Designing a nanobody against a CHCC-type zinc finger protein

Our target was a CHCC-type zinc finger domain-containing protein from Alphaproteobacteria, with this sequence: MADNIVPHFHNDAGVPVIEIGSHEFMCVGANPPFDHPHVFLDLGNDNEIICPYCSTLYRYAPDLAAGEARPPECVLKDVA

The binder, a 120-residue nanobody, began as: EVQLVESGGGLVQPGRSLTLSCAASGFSSSIHGHGWYRQAPGKQRELVAAISSFRPRIIDSVRGRFTISRDNAKNSIYLQMNSLRPEDTALYYCARIDVYDDYSYAKMYWGQGTQVTVSS

The predicted pose of the binder on its target:
Amino acid sequence: MADNIVPHFHNDAGVPVIEIGSHEFMCVGANPPFDHPHVFLDLGNDNEIICPYCSTLYRYAPDLAAGEARPPECVLKDVA
Amino acid sequence: EVQLVESGGGLVQPGRSLTLSCAASGFSSSIHGHGWYRQAPGKQRELVAAISSFRPRIIDSVRGRFTISRDNAKNSIYLQMNSLRPEDTALYYCARIDVYDDYSYAKMYWGQGTQVTVSS
């Protein structure tokens, strides 16, 4: 099981791609209560992955810190 | 035991159409997504189209030309490619992403690829 230290991302903005600074993360789809089941995604050796629930494309960007996303509003801030 | 088999690639002239097929077998997960990726020589693999429970998507460069669809009865996913251009030349891969309910974990699977070449 992924633990709560991985970043959580969403695509309320509906952008075509979310750039991220982490290889491991949770996709929540949208801000609650419209979120899909949270799913752990791991890029592995690939530079991008799609979410099986919402088809959001996540692409690794080495210039971003591990908890960051571009655009930055795609970071779910309520993960405490 | 799990298998993704692509077919339908070939050599075609610009402006023509092709339909790619991906047959899936051996999978047991009830929650899954699919994507078509392509890789041109010297480039990284890129997503072209995806289909899942909530939102289909198509990348901007092929919007209006490519369509993804699913036939659950045949366990198959299709990519309809119209108005093909030389820039679409690539090895096209079927991908599937299964979710395992017990772990809320997704695993990605790849086919072997089918070559599409668009040339005069």

The site on the target comprised strand residues, including V39 to D42, E48 to C51, S55 and L57, and loop residues such as D46, P52 and Y53. Every structure and every effect on binding described here came from computation, and none from experiment. Each mutant carried two swaps in the binder and was compared with the running best, initially the starting design.

Mutant 1. We began with F54Y in CDR2 and S104H in CDR3, on a design with no reliable pose from which to read contacts. Where these swaps were made, predicted affinity was roughly preserved. Y54 rested on the target's H36 and Y53, while H104 touched target V39 and hydrogen-bonded to Y53 and the F40 backbone. These contacts brought no clear advantage, and neither swap was kept.

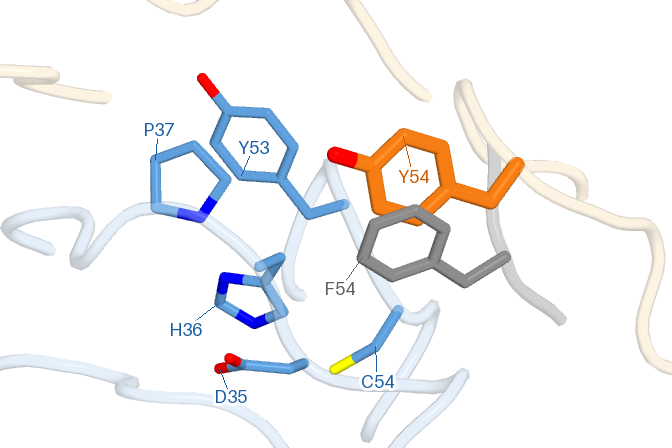
F54Y is shown with the old side chain gray, the new one orange, and target D35, H36, P37, Y53 and C54 blue. These views use one predicted model apiece and draw its polar contacts as dashes; a bond that most other predictions lack is treated as absent in the text.

Mutant 2. Next came A50E in CDR2 and I97M in CDR3, again with no dependable earlier contacts. The pair was a predicted loss for binding. The mutant could not be placed with confidence either, leaving the loss unexplained.

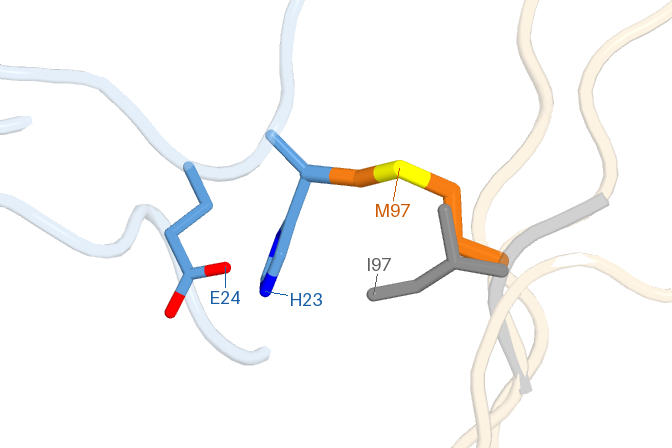
I97M is shown near target H23 and E24, with the old binder laid onto the new pose.

Mutant 3. G33A in CDR1 and M108R in CDR3 were also made on the unplaced starting design. Their computed effect on binding was a large improvement. A33 now sat against target P52. R108 formed a salt bridge with target D46, hydrogen-bonded to the backbone of L43 and E48, and lay along I49. Arginine plausibly suited this patch of carboxylate and carbonyl oxygens, while alanine offered the proline ring a methyl group. Their contributions could not be separated, and both entered the running best.

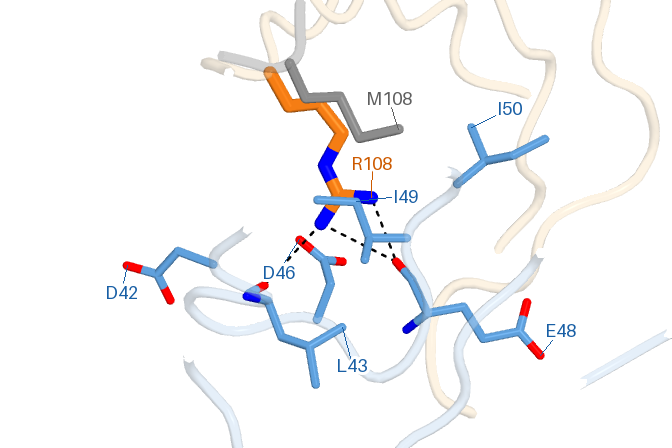
M108R is shown with target D42, L43, D46, E48, I49 and I50.

Mutant 4. I97T and V99A altered CDR3, where I97 had touched target I49 and P52, and V99 target P52 and Y53. Relative to the running best, they made the modelled interaction far weaker. No trustworthy pose remained, suggesting that the design at this stage depended on that hydrophobic cover.

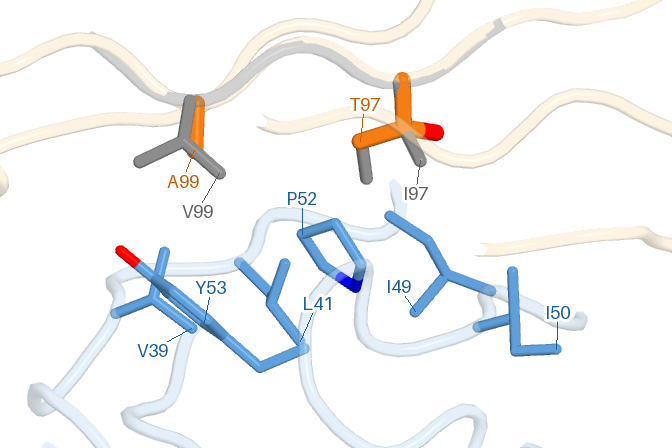
I97T and V99A are laid onto the earlier design's pose, beside target V39, I49, I50, P52 and Y53.

Mutant 5. S104R and A106W replaced CDR3 residues whose backbones had hydrogen-bonded to the backbone of target F40. Were the binder to take them on, the predicted result would be a large loss of binding. The pose became uncertain, perhaps because bulky side chains obstructed the close approach that strand-like pairing requires.

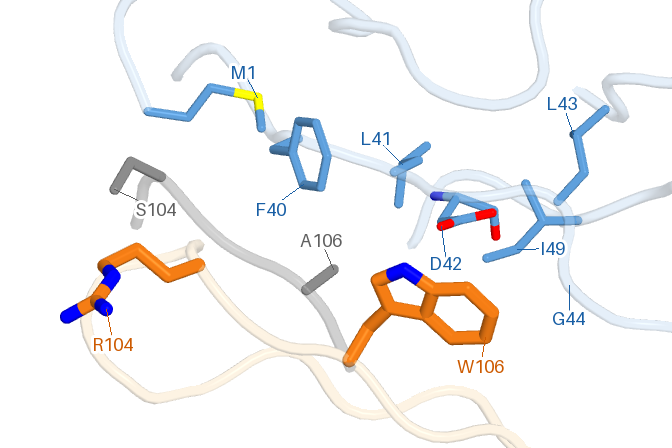
A106W and S104R are shown with target F40, L41, D42, L43 and I49.

Mutant 6. S52V changed a CDR2 serine that had hydrogen-bonded to target S55, and S104G changed one paired with the target's F40 backbone. One would expect this mutant to bind more tightly than the running best. V52 nestled against target P52 and S55, possibly extending the nonpolar surface around the proline. G104 preserved the backbone bond, which needed no side chain. Although binder Y103 lost its contacts with target P37 and Y53, both swaps were carried forward.

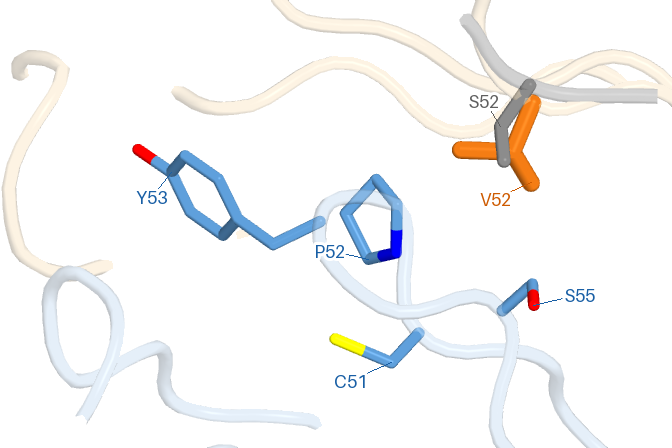
S52V is shown with target C51, P52, Y53 and S55.

Mutant 7. R57Y in CDR2 came with D101E in CDR3. R57 had leaned on target P16 and hydrogen-bonded to the P16 and S55 backbones; D101 had no consistent partner. With these swaps, predicted affinity climbed. Y57 lay against target L57, a plausible match of ring and leucine, while E101 only grazed target Y53. Elsewhere, binder I31 reached target P52, and framework residues Y37 and Q44 bonded to the target backbone at E48 and N45, respectively. The gain may thus have been spread across the interface. This became the running best.

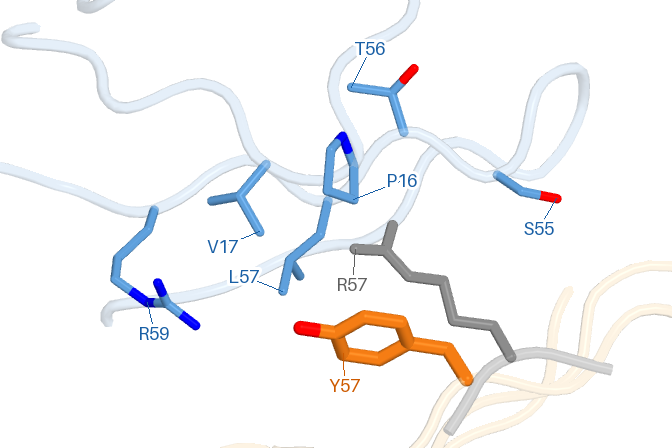
R57Y is shown with target P16, V17, S55, T56, L57 and R59.

Mutant 8. V99Y changed the valine covering target V39, P52 and Y53, and G104N the glycine paired with target F40. Together they were a large predicted loss for binding. No convincing pose emerged, and crowding at either position could have been responsible.

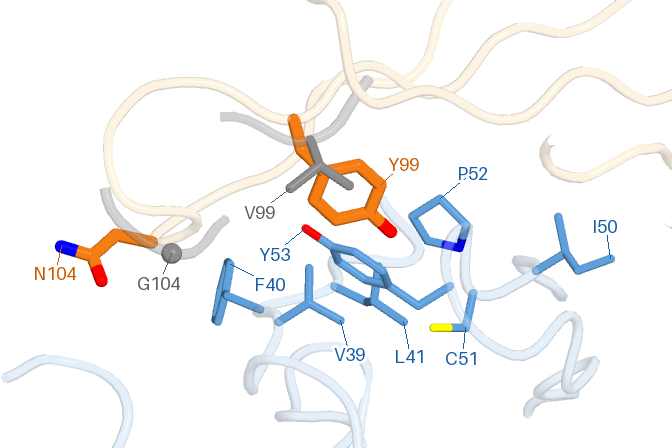
V99Y and G104N are shown with target V39, F40, L41, P52 and Y53.

Mutant 9. A33L and Y57Q replaced residues resting on target P52 and L57, respectively. Their computed effect on binding, judged against the running best, was a large reduction. L33 reached target I50 as well as P52, Q57 merely brushed target S55, and the pose shifted, shedding the contacts that binder I31, Y37 and Q44 had gained. Leucine may have wedged the surfaces apart, or the tyrosine ring may have been missed.

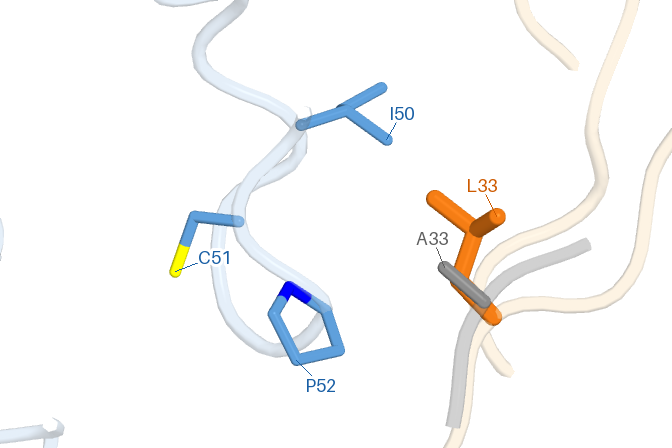
A33L is shown with target I50, C51 and P52.

Mutant 10. E101Y replaced a glutamate that skimmed target Y53, and G104V the glycine bonded to target F40. The swaps made the modelled interaction weaker. Y101 found no lasting partner, V104 kept the backbone bond, and binder Y103 regained target P37. These contacts did not explain the decline.

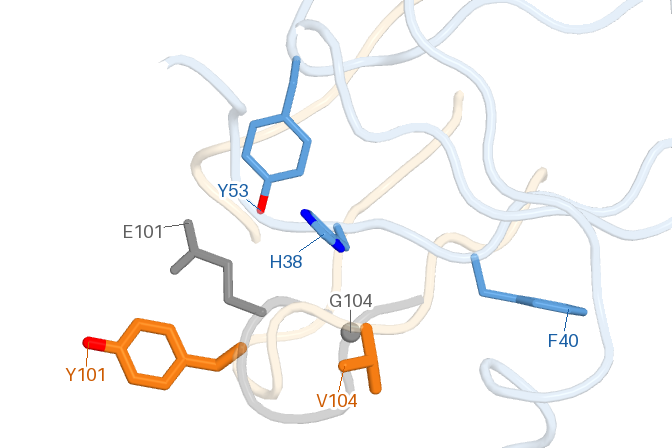
G104V and E101Y are shown with target H38, F40 and Y53.

Mutant 11. Y105R and R108Y changed the CDR3 tyrosine lying on target F40 and the arginine engaging target L43, D46, E48 and I49. Were the binder to adopt both, a large loss of binding would be expected. R105 still touched target F40. Y108 met target I49 and the D42 backbone, but the salt bridge was gone, a likely cost of removing the charge there. Binder I97 and W110 also lost touch with target I50 and D46, respectively.

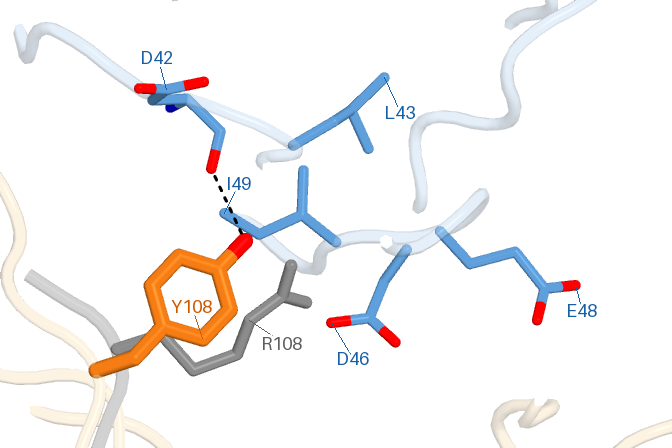
R108Y is shown with target D42, L43, D46, E48 and I49.

Mutant 12. I31V shortened a CDR1 residue touching target P52 and Y53, and Y105A removed the ring beside target F40. One would expect this mutant to bind about as tightly as the running best. The smaller residues kept the same partners, suggesting that the extra bulk had added little. Neither swap was retained.

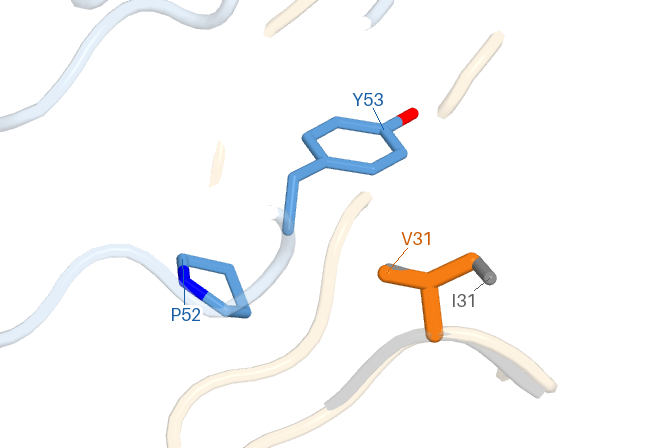
I31V is shown with target P52 and Y53.

Mutant 13. A106I altered a backbone partner of target F40, while R108I replaced the arginine bridging to target D46. Where these swaps were made, predicted affinity fell sharply. The binder could no longer be reliably placed. Isoleucine could not supply arginine's polar bonds, and its branching at 106 may also have crowded the paired backbones.

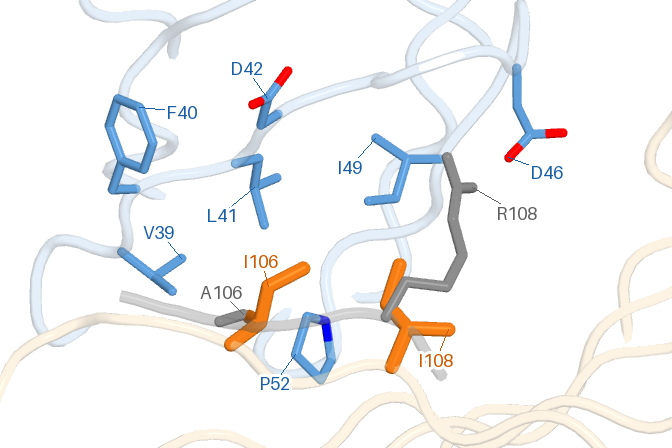
A106I and R108I are shown with target V39, F40, L41, D42, D46 and I49.

Mutant 14. I97T and V99A returned, now on a design where I97 touched target I49, I50 and P52, and V99 target V39, P52 and Y53. The pair was computed to be roughly binding-neutral. T97 kept only target P52 and A99 only target Y53, while binder E101 picked up target P37. The swaps adopted since mutant 4 had perhaps steadied the pose enough to tolerate this trimming. The running best stayed unchanged.

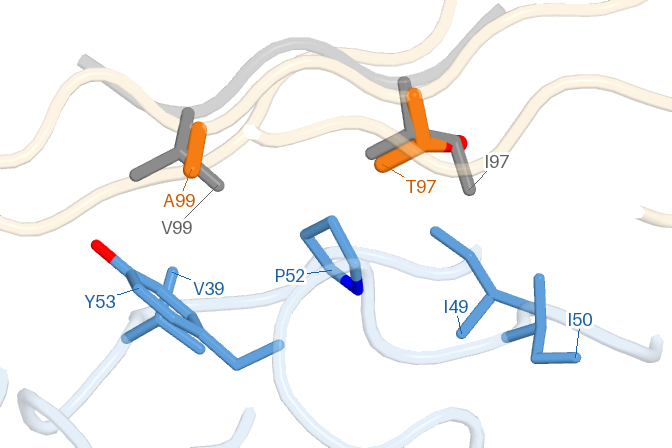
I97T and V99A are shown with target V39, I49, I50, P52 and Y53.

Mutant 15. E101W and G104L replaced the glutamate at the edge of target Y53 and the glycine paired with target F40. Their predicted effect on binding was a reduction. W101 made no persistent contact, L104 held the backbone bond, and binder R108 lost its salt bridge to target D46. Added bulk may have disturbed the loop farther along.

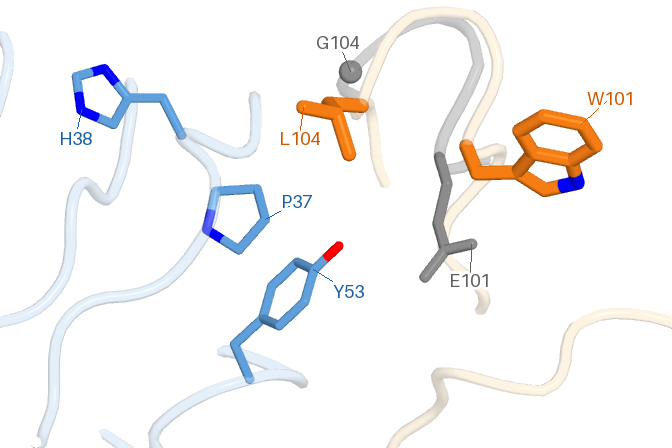
G104L and E101W are shown with target P37, H38 and Y53.

Mutant 16. V99W enlarged the residue over target V39, P52 and Y53, and R108T shortened the one reaching target D46 and the nearby backbone. Relative to the running best, they made the computed interaction much weaker. W99 traded target P52 for P37, T108 scarcely reached target I49, and binder L47 parted from target L57. Losing the arginine's bonds was a likely cause, though tryptophan may have contributed.

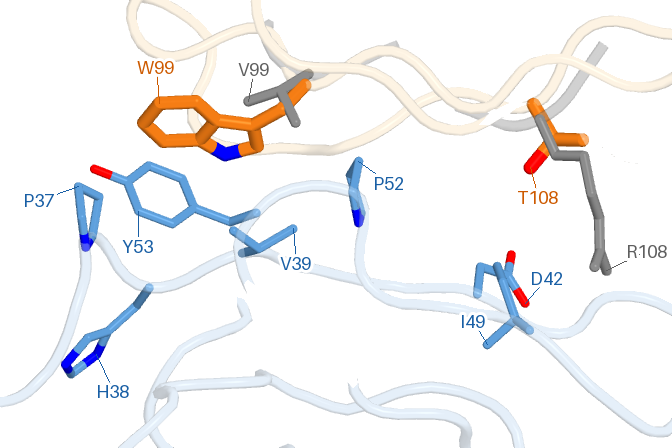
V99W and R108T are shown with target P37, V39, D42, I49, P52 and Y53.

Mutant 17. V99D replaced that same valine on target V39, P52 and Y53, and Y105F removed the hydroxyl from the ring on target F40. Were the binder to take these on, the modelled result would be a large loss of binding. No dependable pose survived. Since position 105 had tolerated alanine, the likelier cause was a charge facing a largely nonpolar patch.

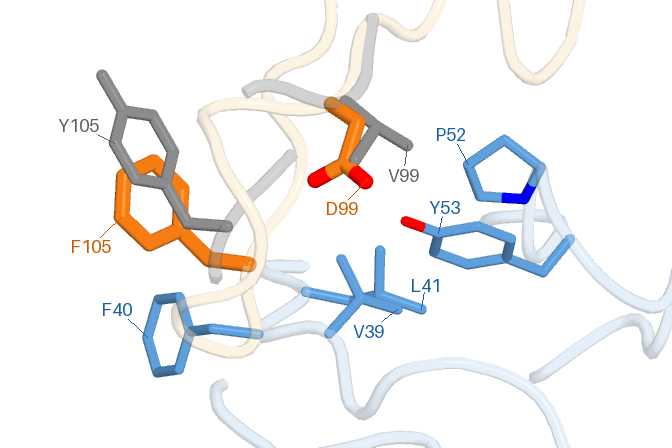
Y105F and V99D are laid onto the earlier design's pose, beside target V39, F40, L41, P52 and Y53.

Mutant 18. A50Y changed an alanine lying against target I50, and G104S restored serine opposite target F40. One would expect this mutant to bind far more weakly than the running best. Its placement was uncertain. Serine at 104 had supported the backbone pairing earlier, so suspicion fell mainly on tyrosine being too large for position 50.

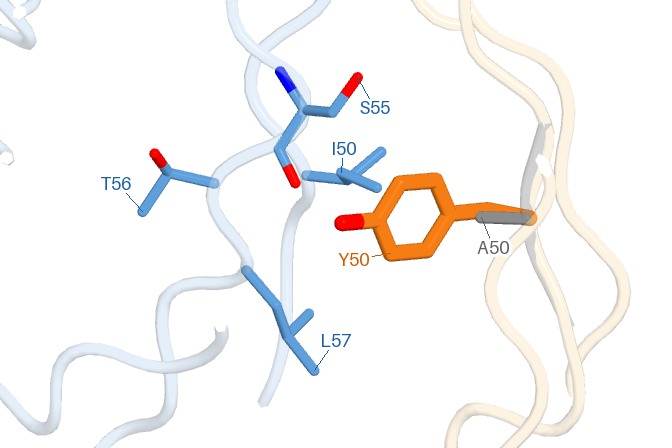
A50Y is laid onto the earlier design's pose, beside target I50, S55, T56 and L57.

Mutant 19. I31L and I97F replaced isoleucines that shared target P52, with I31 also touching target Y53, and I97 target I49 and I50. With these swaps, predicted affinity dropped steeply. L31 and F97 each lost the proline while keeping their other partners, suggesting that shape mattered here as well as hydrophobicity.

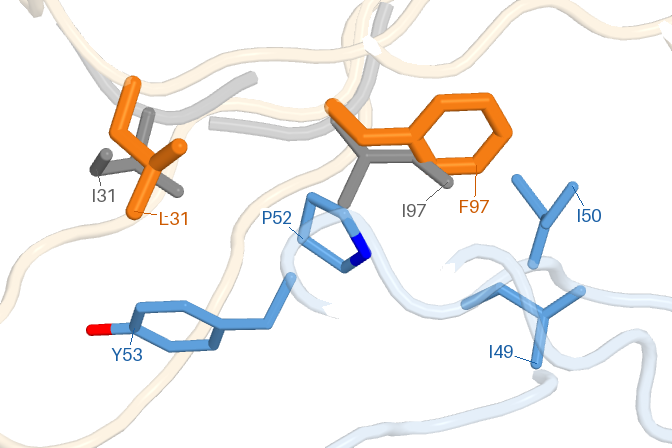
I97F and I31L are shown with target I49, I50, P52 and Y53.

The overall best was mutant 7, carrying G33A, S52V, R57Y, D101E, S104G and M108R. It had a confidently modelled interface and was predicted to bind far better than the start. Its sequence was: EVQLVESGGGLVQPGRSLTLSCAASGFSSSIHAHGWYRQAPGKQRELVAAIVSFRPYIIDSVRGRFTISRDNAKNSIYLQMNSLRPEDTALYYCARIDVYEDYGYAKRYWGQGTQVTVSS

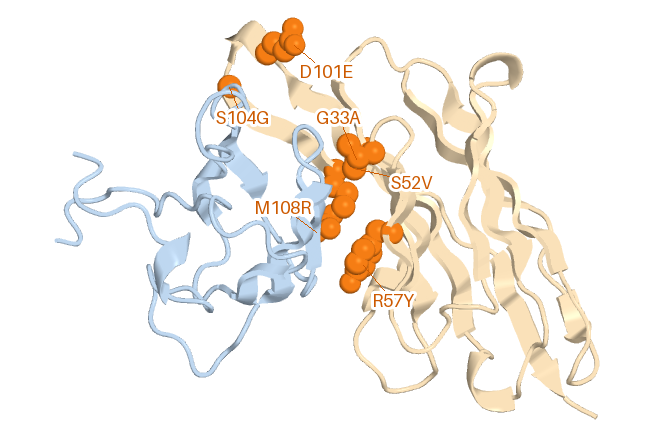
The whole final complex is shown with the target pale blue, the binder pale orange, and side chains that differ from the start as orange spheres.

So what did this target want from a binder? Because swaps came in pairs, preferences at single positions remained inferences. The predictions favored compact hydrophobic residues around the target's I50, P52 and Y53: alanine at binder positions 33 and 50, and isoleucine or valine at 31, 52, 97 and 99, with tyrosine at 57 covering target L57. They favored arginine at 108, meeting target D46 and the neighboring backbone, with support from framework Y37, Q44, R45, L47 and W110. They also favored small residues at 104 and 106, where the binder's backbone paired with target F40. Position 105 tolerated alanine, and 101 offered little direct contact.

The changes to avoid, by these predictions, were bulk at binder positions 33, 50, 104 and 106, aromatic rings at 97, 99 and 101, a negative charge at 99, and giving up the arginine at 108.